Interviewer: The target is a DUF905 domain-containing protein from Enterobacteriaceae: MTAQKEKGKSLLPAGPFTRQQAEYVTAAYRNIFIEDDQGSHFRLALRDADGRILWRAWNFEPEAGTGLNAYIRDYGIQQGPLSLPRS

The starting nanobody, numbered sequentially along its chain, is: EVQLQASGGGFVQPGGSLRLSCAASGYGFSSYMIGWFRQAPGKEREFVSAIGSGSSRKTYYADSVKGRFTISRDNSKNTVYLQMNSLRAEDTATYYCAPLGSGGYYVPYDDDAYWGQGTQVTVSS

Designer: All structures and binding effects here are computed predictions, and however plausible, none is measured.

Interviewer: Take Y114L, in the binder's CDR3 loop, where the tyrosine hydrogen-bonds to target R56. Does this mutant retain, exceed or fall short of the starting design's binding?

Designer: It is predicted to fall short, with no reliable binding arrangement. Leucine's side chain cannot hydrogen-bond, so losing the link to R56 may be the cause. The starting design remains the parent.

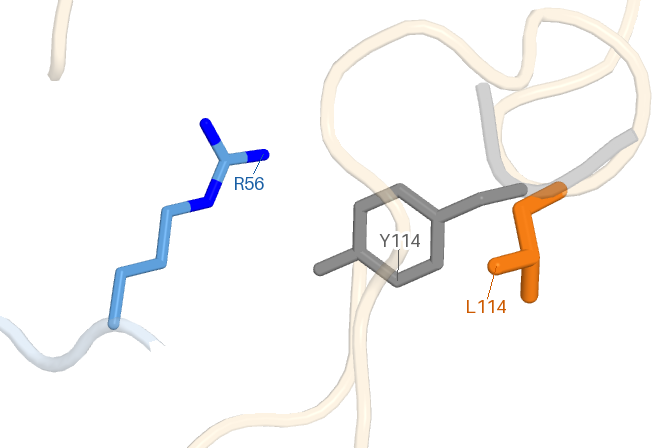
Y114L beside target R56, with the old side chain gray, the new one orange and target residues blue. Throughout, dashed lines are the polar contacts of just the one model drawn; the text follows the consensus of the predictions, so the two can differ.

Interviewer: Y105, also in CDR3, has no consistent target contact. Does Y105R reduce affinity?

Designer: No, predicted affinity seems steady, so the parent stays. The arginine only grazes target W55 and Y71. Binder E44 gains a salt bridge to target R43, while binder L100 leaves target W58, so gains and losses may cancel.

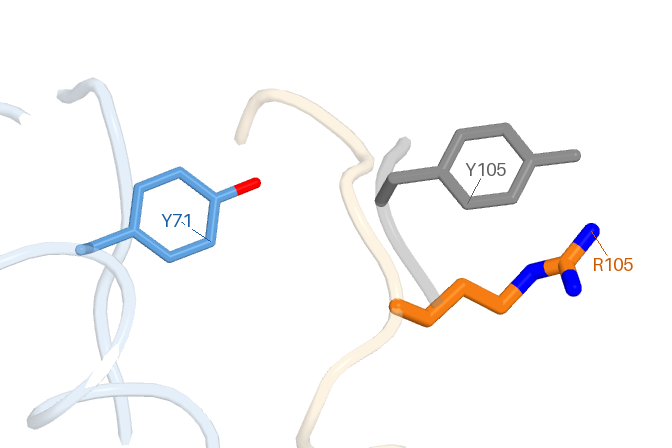
Y105R with target Y71.

Interviewer: In CDR3, Y109 brushes target I53 and L54, and D110 rests against I53. Does Y109W+D110N weaken the interaction?

Designer: Yes, it weakens in the prediction, and no clear pose emerges. A larger ring or the lost negative charge could be responsible, but this mutant can't separate them.

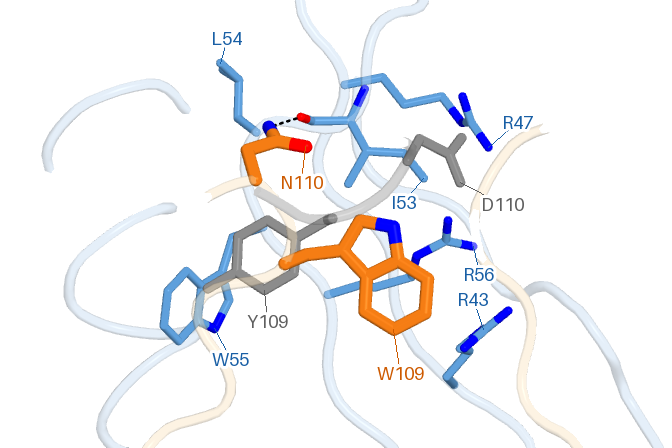
Y109W+D110N near target I53, L54 and R56.

Interviewer: CDR3's L100 lies against target W58, and Y114 bonds to target R56. How would binding shift with L100K+Y114Q?

Designer: It would likely weaken, as the model cannot place the binder with confidence. Lysine puts a charge where a hydrophobic contact was, and Y114 is lost again. Either could hurt.

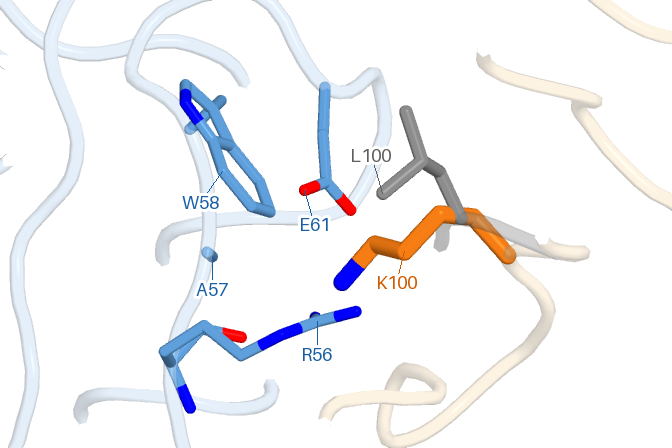
L100K laid onto the parent's pose, near target R56, W58 and E61.

Interviewer: I'm tempted to drop G103D+G104R+P108G+A113S, since none of those CDR3 residues holds a steady contact. Would I miss a better binder?

Designer: No, drop it; predicted binding declines and the pose becomes uncertain. Contacts don't explain this. Exchanging glycines and proline changes backbone flexibility, so the loop's shape may suffer.

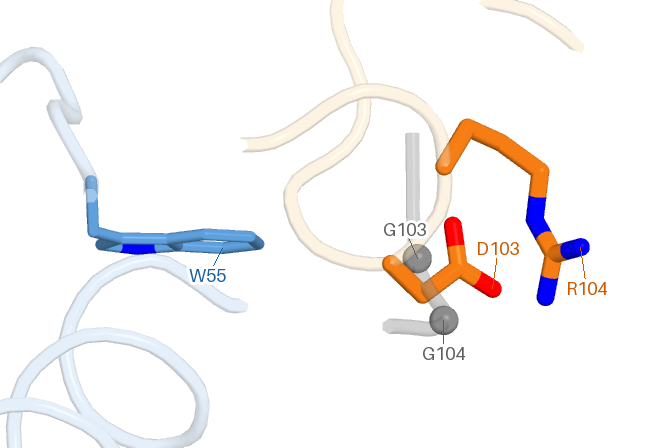
G103D and G104R with target W55.

Interviewer: Now L100N+G101H+Y105L+Y109W. L100 meets target W58, G101's backbone bonds to target E61, Y105 is free, and Y109 skims target I53 and L54. How does it compare with the parent?

Designer: It is predicted to fall short, without a dependable pose. A polar residue at 100 and bulk at 101 might each disturb an existing contact, though no single replacement can be blamed.

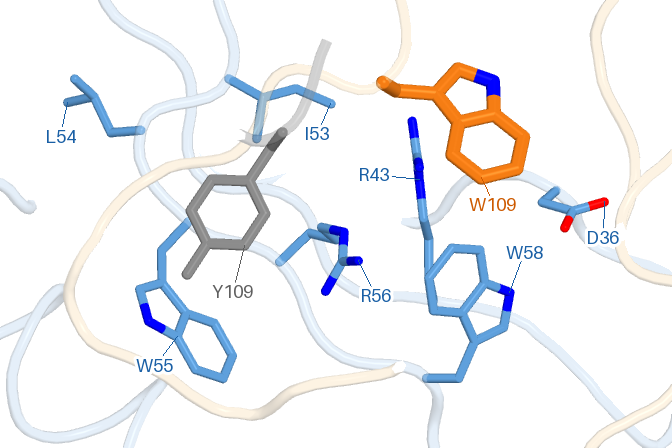
Y109W laid onto the parent's pose, near target I53, L54 and R56.

Interviewer: Consider L100I+Y106N+V107M+Y109D. L100 sits on target W58, Y109 grazes target I53 and L54, and Y106 and V107 have no regular partner. Does it reduce affinity?

Designer: No, predicted affinity increases, and this becomes the parent. The pose shifts. I100 now meets target F60 and E61, and N106 and M107 both lie against target W55. N106 also hydrogen-bonds to target E61 and pairs backbone to backbone with R56. Binder Y105 reaches target W58, while D109 has no steady contact.

There are costs: binder G101 loses its bond to E61, and binder D110 leaves I53. Still, engaging the target's strand around W55 and R56 plausibly outweighs them. The credit belongs to the replacements as a group.

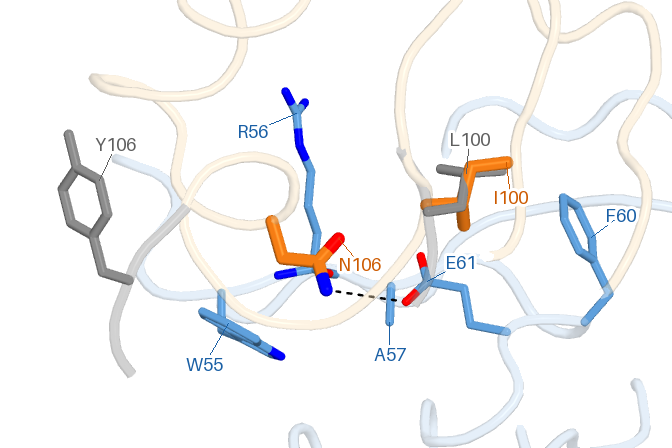
Y106N and L100I near target W55, R56, F60 and E61, with the old binder laid onto the new pose.

Interviewer: With I100 on target F60 and E61, and N106 engaging W55, R56 and E61, does I100H+N106D weaken the interaction?

Designer: Yes, the predicted weakening is large, and no credible pose remains. Aspartate lacks asparagine's hydrogen-bond donor and would put a negative charge beside E61. Histidine may also suit F60 less well than isoleucine does.

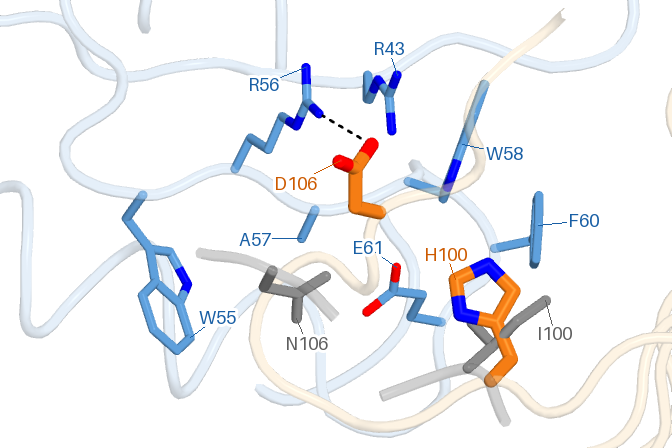
I100H+N106D near target W55, R56, F60 and E61.

Interviewer: G101 skims target E61, M107 contacts target W55, P108 contacts target I53, and D111 is free. How would binding shift with G101K+M107W+P108F+D111W?

Designer: It would likely weaken. In the shifted pose, F108 reaches target R43 and R56 and K101 still grazes E61, but neither tryptophan finds a steady partner. Binder positions 106 and 107 lose W55, and Y105 loses target W58. New backbone bonds from binder S102 and G103 apparently don't make up for that.

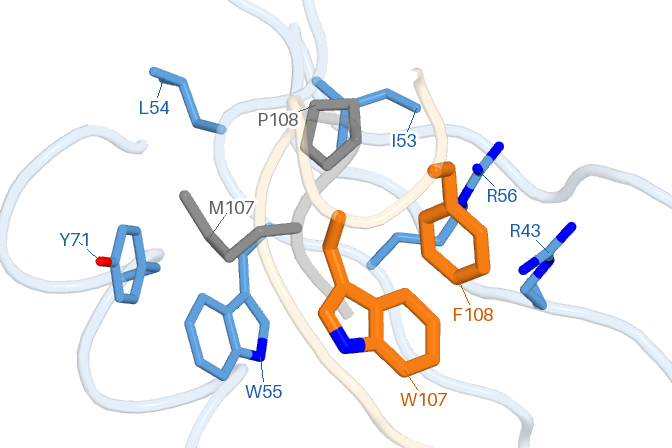
P108F and M107W near target R43, I53, W55 and R56.

Interviewer: I100 touches target F60 and E61, G101 brushes E61, S102 is free, and Y105 lies against and bonds to target W58. Would skipping I100M+G101R+S102W+Y105I mean missing a better binder?

Designer: No, predicted binding drops sharply, with no trustworthy pose. Large side chains at 101 and 102 could crowd the loop, and 105 loses its ring, but these effects are entangled.

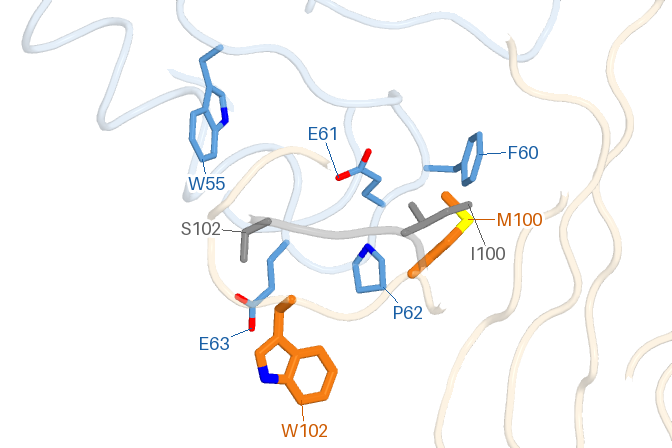
I100M and S102W near target F60, E61 and P62.

Interviewer: Next is I100K+Y105F+N106Y+P108M. On the target, I100 contacts F60 and E61, Y105 contacts W58, N106 spans W55, R56 and E61, and P108 meets I53. Does it match the parent?

Designer: It is predicted to fall far short, and its placement is unresolved. Lysine may be a poor neighbor for F60, and tyrosine may be too large for N106's niche. Neither is tested alone.

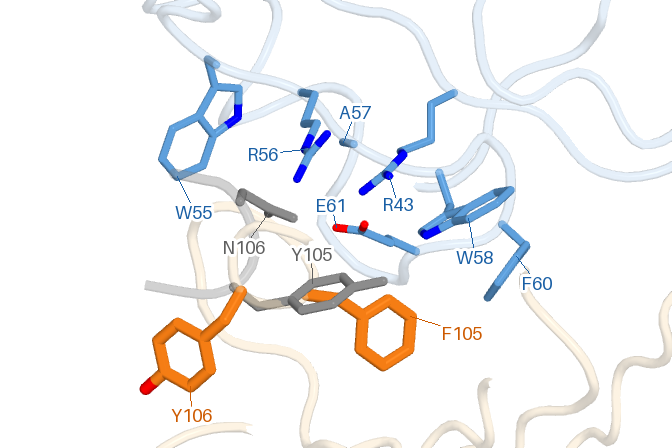
Y105F and N106Y laid onto the parent's pose, near target W55, R56, W58 and E61.

Interviewer: Does G103D+N106Y+M107P+P108G reduce affinity? G103 grazes target W55, M107 rests on it, N106 engages W55, R56 and E61, and P108 touches target I53.

Designer: Yes, predicted affinity falls steeply, and no convincing pose appears. N106 is lost again, and moving the proline could distort the backbone that pairs with R56.

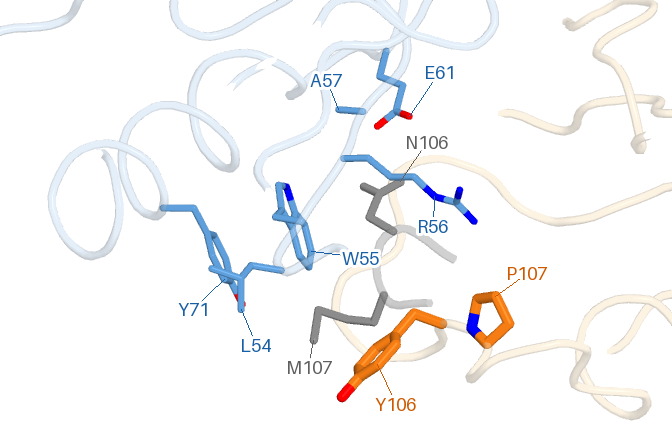
N106Y and M107P laid onto the parent's pose, near target W55, R56 and E61.

Interviewer: Does G103D alone, at that faint contact with target W55, weaken the interaction?

Designer: No, the predicted interaction is essentially unaffected, and the parent stays. D103 still only brushes W55. Binder D109 gains a salt bridge to target R56, perhaps offsetting Y105's departure from target W58 and N106's from W55. The previous mutant's decline therefore probably depends on its other replacements.

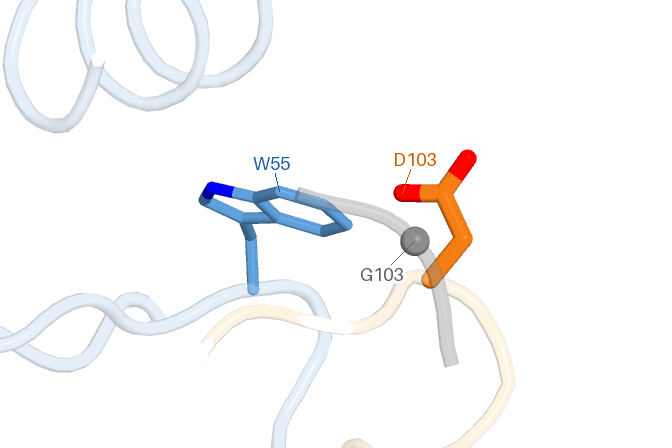
G103D with target W55.

Interviewer: A50, in CDR2, lightly touches target F60, while Y105 contacts target W58. How would binding shift with A50P+Y105L?

Designer: It would likely weaken a great deal, leaving no well-defined pose. Proline may disrupt the binder's strand beside F60, and leucine lacks a flat ring to lay against W58. Either or both could matter.

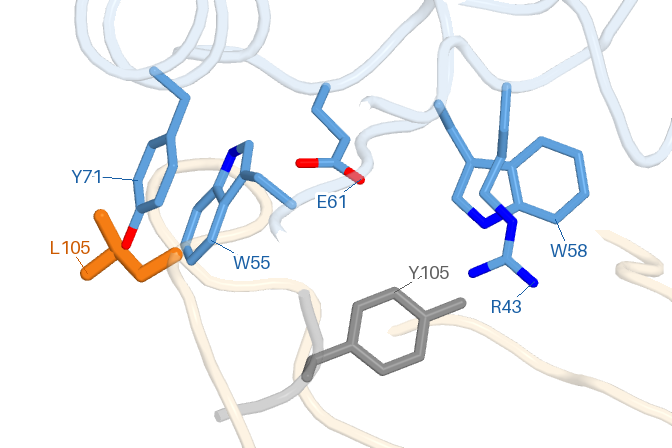
Y105L laid onto the parent's pose, near target W55 and W58.

Interviewer: Y105F alone removes the hydroxyl from that tyrosine, which bonds to and lies against target W58. Would dropping it mean missing a better binder?

Designer: Yes, keep it; it is predicted to bind better and becomes the parent. F105 has no consistent contact in this model, so contacts don't explain the gain. The hydroxyl does appear dispensable.

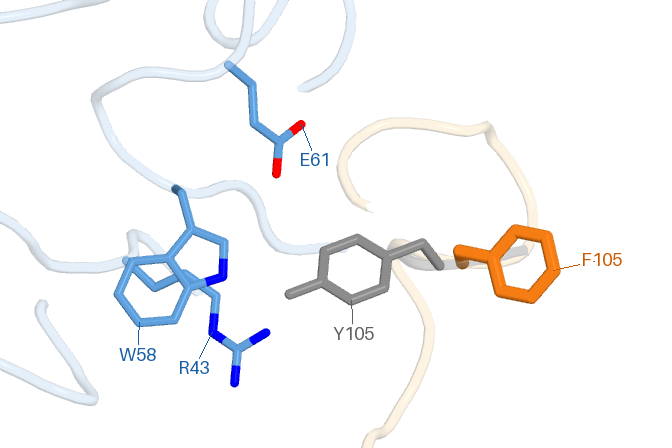
Y105F near target R43, W58 and E61.

Interviewer: In this parent, P108 only grazes target I53. Does P108H retain, exceed or fall short of its binding?

Designer: It is predicted to exceed it, and is carried forward. H108 merely brushes target R56, but binder D110 now settles against that arginine. The benefit may be indirect, with the loop adjusting once proline's constraint is gone.

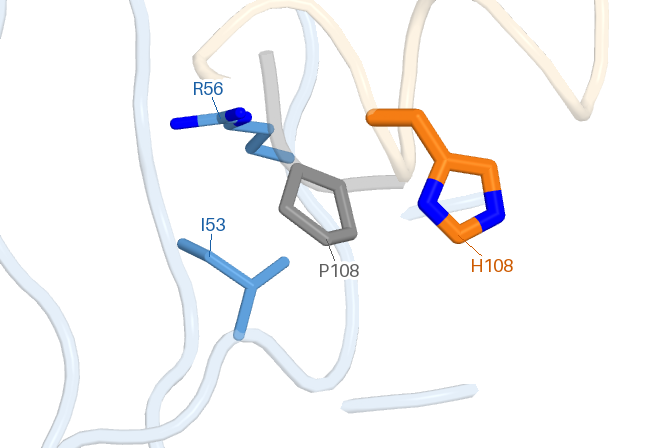
P108H near target I53 and R56.

Interviewer: G104 has no stable contact, while D110 lies against target R56 and forms a salt bridge with it. Does G104R+D110Y reduce affinity?

Designer: No, predicted affinity increases, making this the new parent. Y110 rests on target I53, and binder N106 recovers its bonds to target E61 and the R56 backbone. R104 finds no steady partner. An aromatic ring suits hydrophobic I53 and may repay the lost salt bridge, though the replacements aren't tested separately.

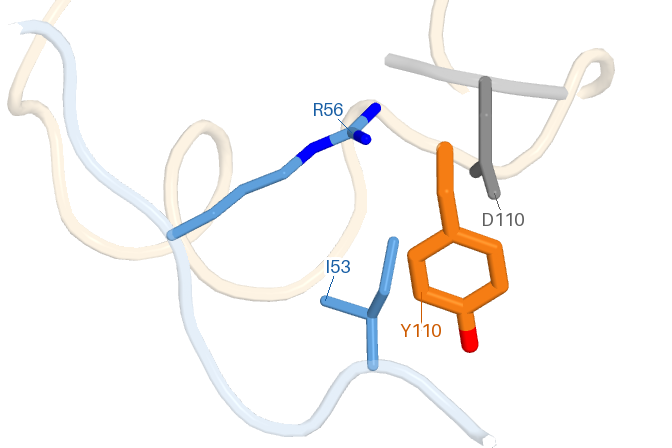
D110Y near target I53 and R56.

Interviewer: Which design comes out best overall?

Designer: That last one, which has a confidently modelled interface and is predicted to bind far better than the start. It carries L100I+G104R+Y105F+Y106N+V107M+P108H+Y109D+D110Y.

Its sequence is: EVQLQASGGGFVQPGGSLRLSCAASGYGFSSYMIGWFRQAPGKEREFVSAIGSGSSRKTYYADSVKGRFTISRDNSKNTVYLQMNSLRAEDTATYYCAPIGSGRFNMHDYDDAYWGQGTQVTVSS

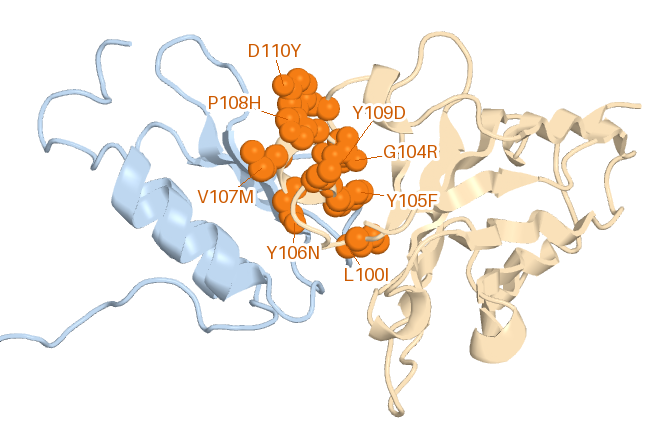
The final complex, with the target pale blue, the binder pale orange and side chains that differ from the start as orange spheres.

Interviewer: So what does this target want from a binder?

Designer: The predictions favor hydrophobic cover for its aromatic residues. In the final model, binder M33, F47, A50, Y60 and I100 gather around target F60. Binder F37, F47 and F105 cover target W58, M107 lies on target W55, and Y110 on target I53.

They also favor well-matched polar groups. A small amide at binder 106 bonds to target E61 while its backbone pairs with target R56. An acid at 109 forms salt bridges with target R43 and R56, and histidine is preferred over proline at 108.

Avoid leucine at 114, the clearest single loss. Evidence from combined replacements also argues against polar or charged residues at 100, aspartate or tyrosine at 106, aliphatic residues at 105, bulk at 101, and proline at 50 or 107.